Engineer: A helical glutamate, ringed by heavy-chain residues, marks this site on a SirA family protein from Pseudomonadota.

The target is: MAEYTLDARRLLCPLPVIRVQTRVAELMPGDTLRVHCTDPGALLDIPAWCRVHGHRVLESHQDAGEVSLVILIQTNEATTR

The starting antibody Fv is: VH: QVQLVESGGGLVQPGGSLRLSCAASGLNVRRSWINWVRQAPGKGLEWVSVIYPNGRINYADSVKGRFTISRHNSKNTLYLEMNSLRPEDTAVYYCARGSLDLQDGMDVWGQGTTVTVSS VL: DIQLTQSPSSLSASVGDRVTITCQASQDIFIELNWYQQKPGKAPKLLIYDADKLATGVPSRFSASGSGTDFTFTISSLQPEDIATYYCQHYDSSGGTGVTFGGGTKVEIK

Co-folded model of the target and the binder:
Amino acid sequence: MAEYTLDARRLLCPLPVIRVQTRVAELMPGDTLRVHCTDPGALLDIPAWCRVHGHRVLESHQDAGEVSLVILIQTNEATTR
Amino acid sequence: QVQLVESGGGLVQPGGSLRLSCAASGLNVRRSWINWVRQAPGKGLEWVSVIYPNGRINYADSVKGRFTISRHNSKNTLYLEMNSLRPEDTAVYYCARGSLDLQDGMDVWGQGTTVTVSS
Amino acid sequence: DIQLTQSPSSLSASVGDRVTITCQASQDIFIELNWYQQKPGKAPKLLIYDADKLATGVPSRFSASGSGTDFTFTISSLQPEDIATYYCQHYDSSGGTGVTFGGGTKVEIK
């Protein structure tokens, strides 16, 4: 399974989570997405989005004005007919 | 180094077909966002198509139904199958990778291959 | 469909001049706009992503700003190697068909 990185630094809510939504729709279950942010609201918004859509946050970290999260993609976003 | 090299361009008559190749090195096409972008002589850039890691595909309206993007993961190569070609498809065709960190920016480009559609 | 209108279509300036290029989107696109440089006979090169972020290795004389519909690209002090055509580019983060380039701005040294 592949690991990917998304730069969402200097984006304010809700833009980091919108970027996550778009990229998750392009990836496969089992892939991981590391997201770099500077808006601390991403620590709330991204995990909340992941819970609603069945993805898992494996890591989150805040250091020196940056926030990072690692998301495990667990569902196929095109599961409907 | 990361490199994309296009090939397969040439002269073709209207209504004809052509297949372009984009050979990758230093990157894995299965794990990349790869685009085709074209540029008509003396004109600006026009996006053509993208394939995503999960195999989802988007096309520009101007080429839908005529062009097919695909990839061969073991050859690390993308293809653009062009059918029902028109004179307005005459262009230099580039393949371009979206940035690994900046998925929306195309940070690696090939040198281009020229397609001429003329009677 | 998103339309991008660049202004001007061409310009000439002297070495050391400040150069400003605009890109106007037909609807609100947030910050989903990139800028590219294409030198004559070469493939395009990404300079700016997400409206105002410099790509790695791009000189600091290049900058950009904007959000919504009005975007600006600036070269603070034009150099001879900056002769190129500059393109703005939008992608649609909502998953539409969604990559559009502006018509380009040709920059020359007078």

Analyst: All structures and binding outcomes here are computed, not measured. H: and L: mark the heavy and light chains, unprefixed residues are the target's, and numbering is sequential along each chain.

Engineer: H:Gln103 grazes Leu6 and Arg23, and L:Asp50 salt-bridges Arg19. Is H:Q103L/L:D50E predicted to bind worse?

Analyst: Yes, worse, with no reliable pose. Glutamate keeps the charge, so its extra length may misplace it, though either substitution could be responsible.

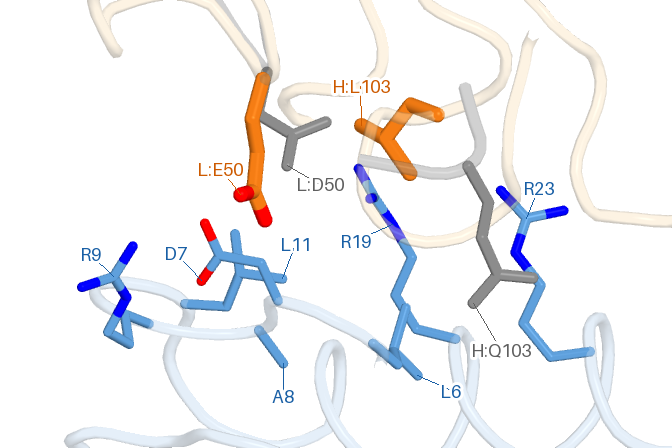
H:Q103L/L:D50E on the earlier pose near Arg19 and Arg23, with old side chains gray, new ones orange and target residues blue. The close-ups each come from a single predicted structure, whose polar contacts are dashed; the text follows the consensus of the predictions, so the two can differ.

Engineer: H:Arg30 brushes Met28, H:Asp101 skims Thr5 through Asp7, and L:Ser94 grazes Thr22. Does predicted binding get worse or better with H:R30Y/H:D101Q/L:S94D?

Analyst: Worse, most likely. Placement is uncertain, and such faint original contacts don't explain the drop.

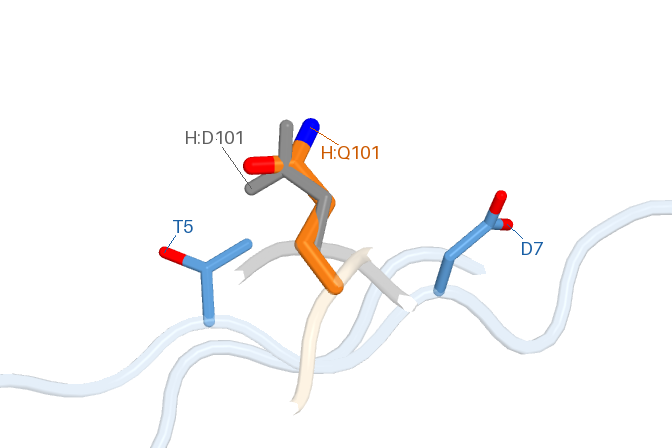
H:D101Q near Thr5 and Asp7.

Engineer: H:Asp104 salt-bridges Arg23, and L:Ser93's backbone hydrogen-bonds to Thr22. Does H:D104H/L:S93L weaken or strengthen binding?

Analyst: It weakens predicted binding and leaves the pose unresolved. Mostly neutral histidine probably gives up the salt bridge.

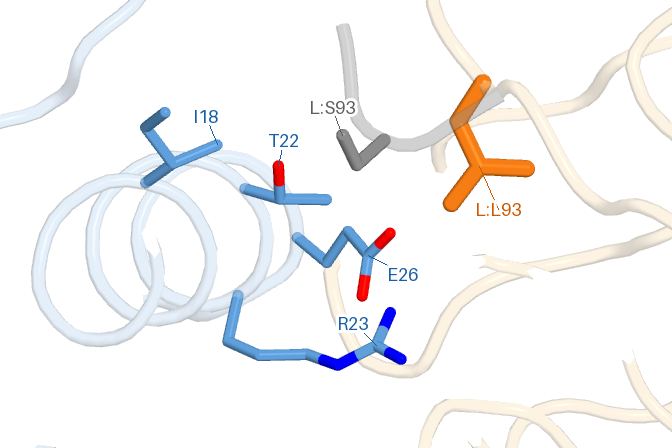
L:S93L on the earlier pose near Thr22 and Arg23.

Engineer: H:Arg56 pairs with Glu26, and L:Asp50 with Arg19. Could H:R56H/L:D50E give a tighter hold?

Analyst: No, a looser hold is predicted. There is no dependable structure, but both salt bridges may suffer.

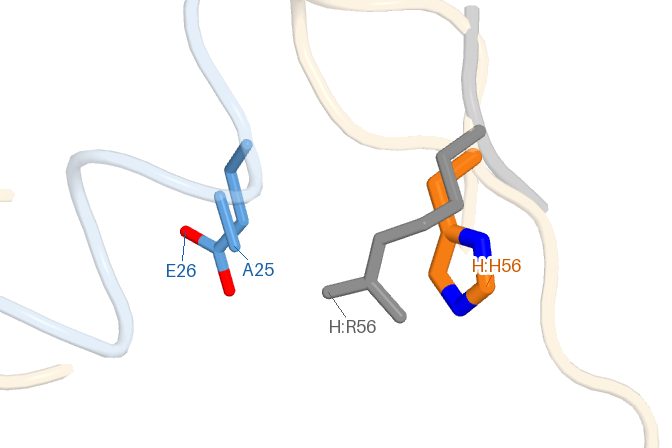
H:R56H on the earlier pose beside Ala25 and Glu26.

Engineer: I'm considering ordering H:N54L/H:D101I. H:Asn54 hydrogen-bonds to the backbone from Ala25 to Leu27, while H:Asp101 skims Thr5 through Asp7. Better or worse than the working design?

Analyst: Worse; expected binding drops. The new contacts are uncertain, but leucine's side chain cannot hydrogen-bond, which plausibly contributes.

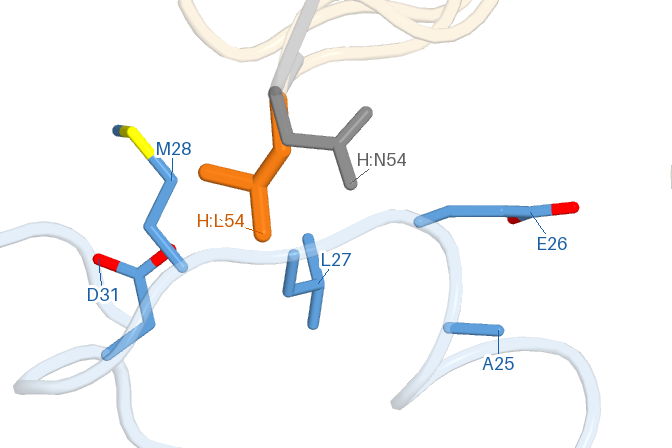
H:N54L on the earlier pose beside Ala25, Glu26 and Leu27.

Engineer: L:Asp50 and L:Asp52 salt-bridge Arg19 and Arg10 respectively. Tell me whether L:D50I/L:D52N gains or loses affinity.

Analyst: It loses predicted affinity, and no convincing pose emerges. Removing two acids facing arginines probably costs electrostatic attraction.

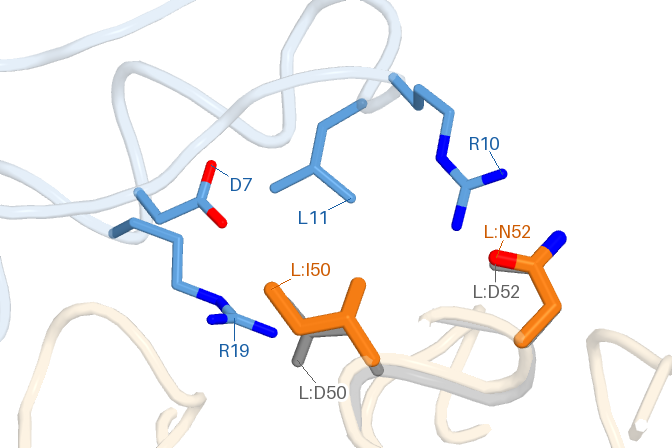
L:D50I/L:D52N on the earlier pose near Arg10 and Arg19.

Engineer: H:Leu100 just reaches Thr5, and H:Leu102 has no consistent partner. Is H:L100Y/H:L102H going to bind worse?

Analyst: No, about equally in the prediction, so the working design stays. H:Tyr100 rests against Tyr4, while H:His102 remains unengaged. H:Arg31 gains a backbone hydrogen bond to Tyr4, and H:Trp33 trades packing against Tyr4 and Leu27 for Arg23. The gains and losses may cancel.

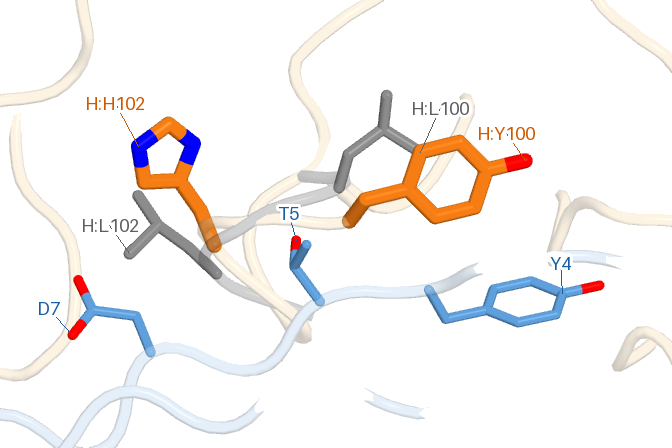
H:L100Y/H:L102H near Tyr4, Thr5 and Asp7.

Engineer: H:Arg31 lies against Ala2 and Tyr4, H:Arg56 pairs with Glu26, and L:Tyr91 hydrogen-bonds to Arg19. Is modelled binding worse or better with H:R31G/H:R56Y/L:Y91I?

Analyst: Worse, most likely, with no trustworthy placement. Packing, a charge pair and a hydrogen bond may all be lost together.

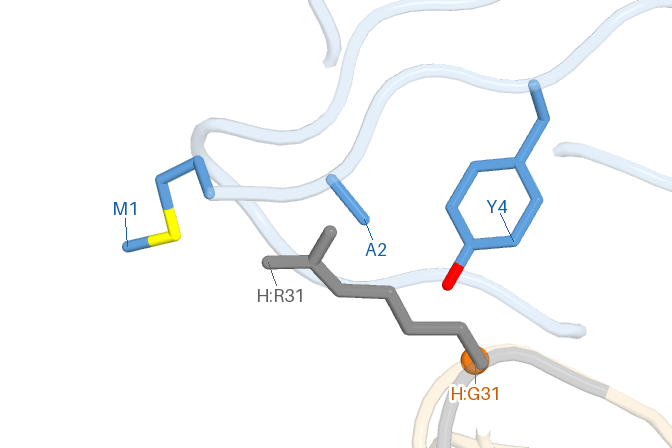
H:R31G on the earlier pose near Ala2 and Tyr4.

Engineer: H:Arg31 meets Ala2 and Tyr4, while H:Leu100 and H:Asp101 brush the strand around Thr5. Does H:R31Y/H:L100N/H:D101H weaken or strengthen binding?

Analyst: It weakens computed binding. The fit along that strand may suffer, but the pose is too uncertain to say how.

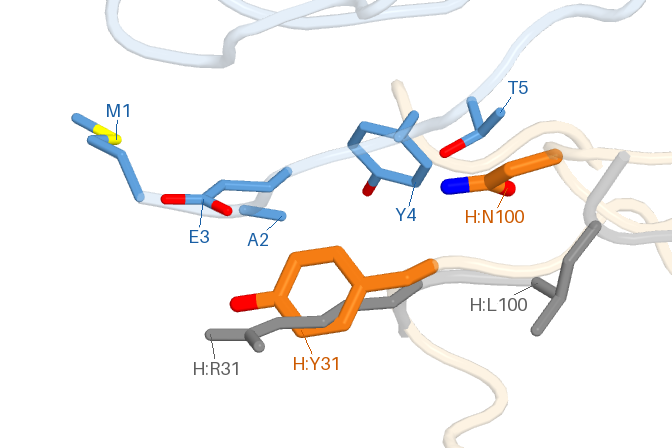
H:R31Y/H:L100N on the earlier pose near Ala2, Tyr4 and Thr5.

Engineer: H:Asp104 pairs with Arg23, and L:Asp50 with Arg19. Could H:D104E/L:D50T tighten the hold?

Analyst: No, the predicted hold is looser, and the arrangement unclear. Lengthening one acid and removing the other may disturb both pairings.

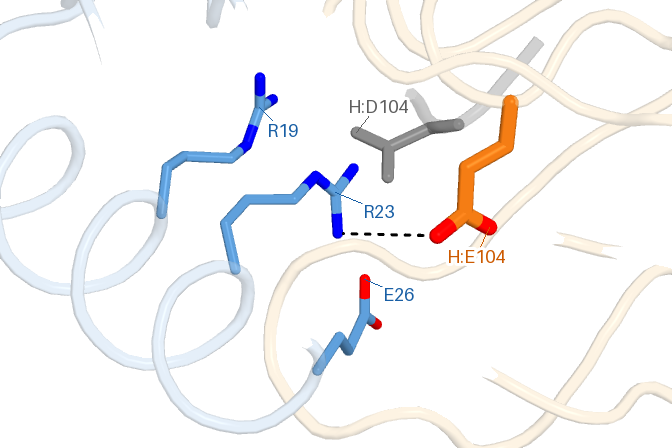
H:D104E near Arg19, Arg23 and Glu26.

Engineer: H:Tyr52 presses against Glu26, and framework L:Tyr49 grazes Asp7. L:Lys53 touches Arg10 and hydrogen-bonds to Arg9's backbone. If I order H:Y52L/L:Y49F/L:K53R, should I expect better or worse binding?

Analyst: Worse; predicted binding drops. Without a credible pose the cause is unclear, though losing the ring against Glu26 may matter. The starting Fv remains the working design.

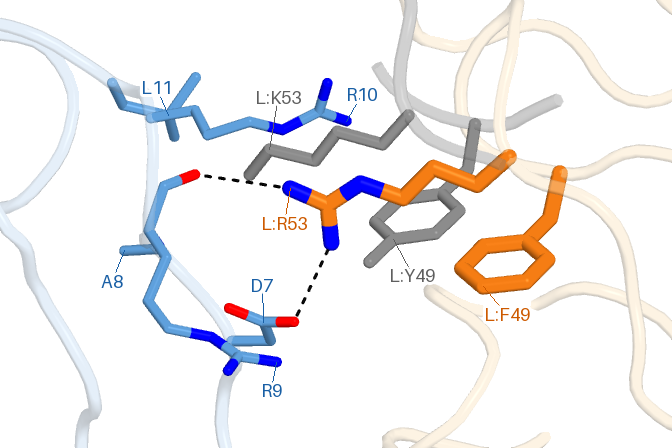
L:Y49F/L:K53R near Asp7, Arg9 and Arg10.

Engineer: H:Asn58 has no lasting contact, and L:Phe30 sits against Leu15. Does H:N58D/L:F30H gain or lose affinity?

Analyst: It gains a great deal of predicted affinity and becomes the working design. H:Asp58 salt-bridges Arg81 and L:His30 keeps the Leu15 contact, although H:Trp33 stops packing against Glu26. The new charge pair is a plausible reason, but this round doesn't separate the substitutions.

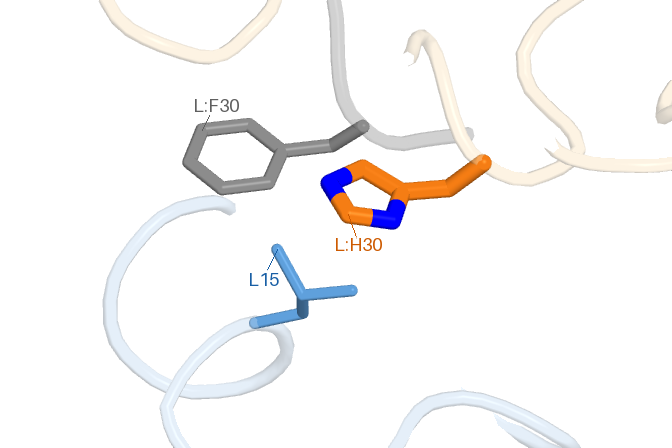
L:F30H beside Leu15.

Engineer: Now H:Tyr52 meets Glu26, H:Leu100 lies against Leu6 and Arg23, and L:Ser93's backbone hydrogen-bonds to Thr22. Is H:Y52L/H:L100K/L:S93R going to bind worse?

Analyst: Yes, far worse by prediction, and the pose shifts. H:Leu52 still meets Glu26, H:Lys100 contacts Tyr4, and L:Arg93 salt-bridges Glu26 but sits close to Arg23. H:Asp104 also nears Glu26, which loses its hydrogen bond with H:Trp33, and some packing at Ala2 and Leu27 goes. These losses and like-charge repulsion probably outweigh the gains, which include hydrogen bonds from H:Gln103.

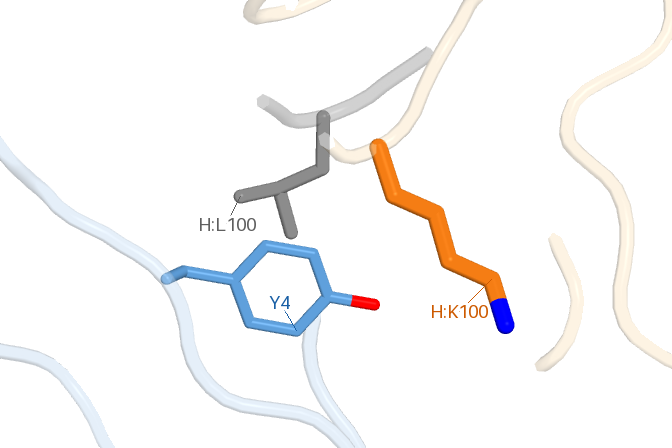
H:L100K beside Tyr4, with the old binder laid onto the new pose.

Engineer: H:Pro53 nestles against Leu27, and H:Asp58 pairs with Arg81. Does predicted binding get worse or better with H:P53N/H:D58Q?

Analyst: Far worse, most likely, with no settled pose. Glutamine lacks the charge for Arg81, and losing proline may loosen the loop.

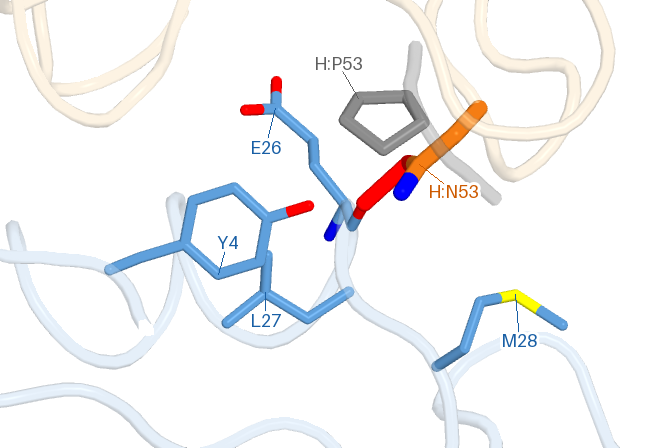
H:P53N near Tyr4, Glu26 and Leu27.

Engineer: L:Ile31 now leans on Arg10, which L:Asp52 salt-bridges. Does L:I31V/L:D52Q weaken or strengthen binding?

Analyst: Neither; predicted binding is steady, and the pair isn't kept. L:Val31 only brushes Leu11 and Arg19, and L:Gln52 grazes Arg10. L:Glu32 loses its Arg19 salt bridge and L:Tyr91 its Glu26 hydrogen bond. Heavy-chain gains may compensate: H:Leu100 reaches Tyr4, and H:Gln103 engages Arg19 and Asp7's backbone.

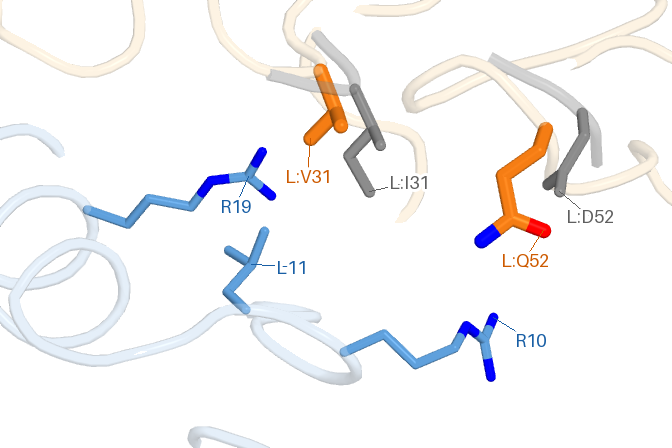
L:I31V/L:D52Q near Arg10, Leu11 and Arg19.

Engineer: L:Glu32 lies along Arg19 and salt-bridges it, L:Ser93's backbone hydrogen-bonds to Thr22, and L:Gly98 has no regular partner. Could L:E32D/L:S93I/L:G98V give a tighter hold?

Analyst: Yes, a tighter hold is predicted, and all three carry forward. L:Asp32 keeps the salt bridge, L:Ile93 packs against Arg19 and Thr22, and L:Val98 stays unengaged. H:Trp33 regains its packing against Glu26. Added nonpolar contact with the helix may help, though no substitution is isolated.

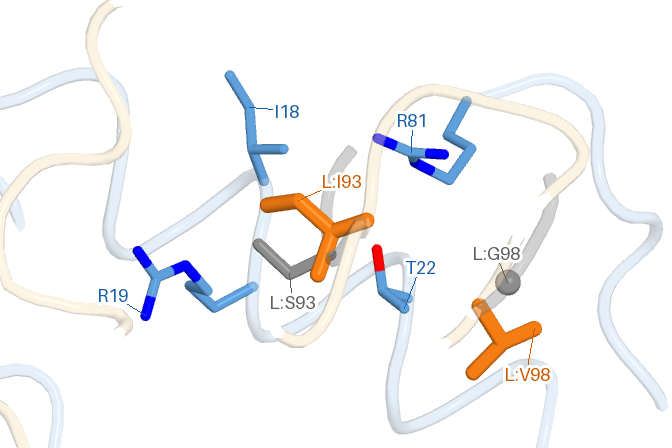
L:S93I/L:G98V with Ile18, Arg19, Thr22 and Arg81.

Engineer: Which design is best overall?

Analyst: The one carrying H:N58D/L:F30H/L:E32D/L:S93I/L:G98V. It is predicted to bind far better than the start, with moderate confidence in its interface.

Its sequence is: VH: QVQLVESGGGLVQPGGSLRLSCAASGLNVRRSWINWVRQAPGKGLEWVSVIYPNGRIDYADSVKGRFTISRHNSKNTLYLEMNSLRPEDTAVYYCARGSLDLQDGMDVWGQGTTVTVSS VL: DIQLTQSPSSLSASVGDRVTITCQASQDIHIDLNWYQQKPGKAPKLLIYDADKLATGVPSRFSASGSGTDFTFTISSLQPEDIATYYCQHYDISGGTVVTFGGGTKVEIK

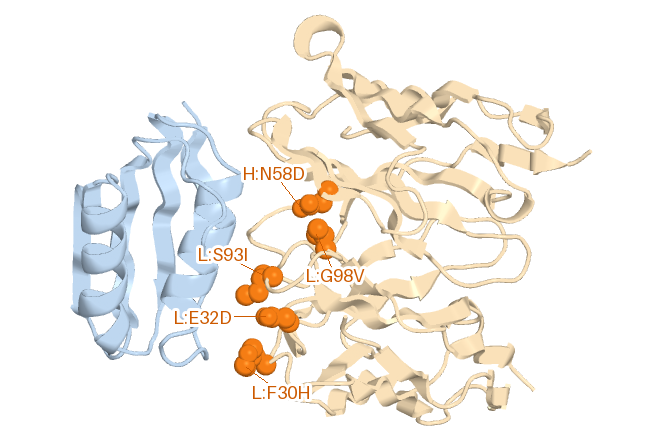
The final complex, with the target pale blue, the binder pale orange and side chains that differ from the start as orange spheres.

Engineer: What does this target want from a binder?

Analyst: The predictions favor acids facing its helical arginines: L:Asp32 at Arg19 and H:Asp104 at Arg23. H:Asp58 accompanies the large gain, although its Arg81 bridge isn't among the final contacts. The L:Asp52 bridge to Arg10 seems more negotiable.

Around Glu26 and Leu27, they favor aromatic H:Trp33, H:Tyr52 and L:Tyr91, rigid H:Pro53, and H:Asn54's amide for backbone hydrogen bonds. Packing comes from a ring at L:30 against Leu15, and from hydrophobic side chains at L:93 and H:100 against the helix.

They argue against adding positive charge near Arg23 or stripping several polar contacts at once. Every round replacing L:Asp50 also fares worse, though always alongside other substitutions, so keeping that aspartate is a precaution rather than a proven requirement.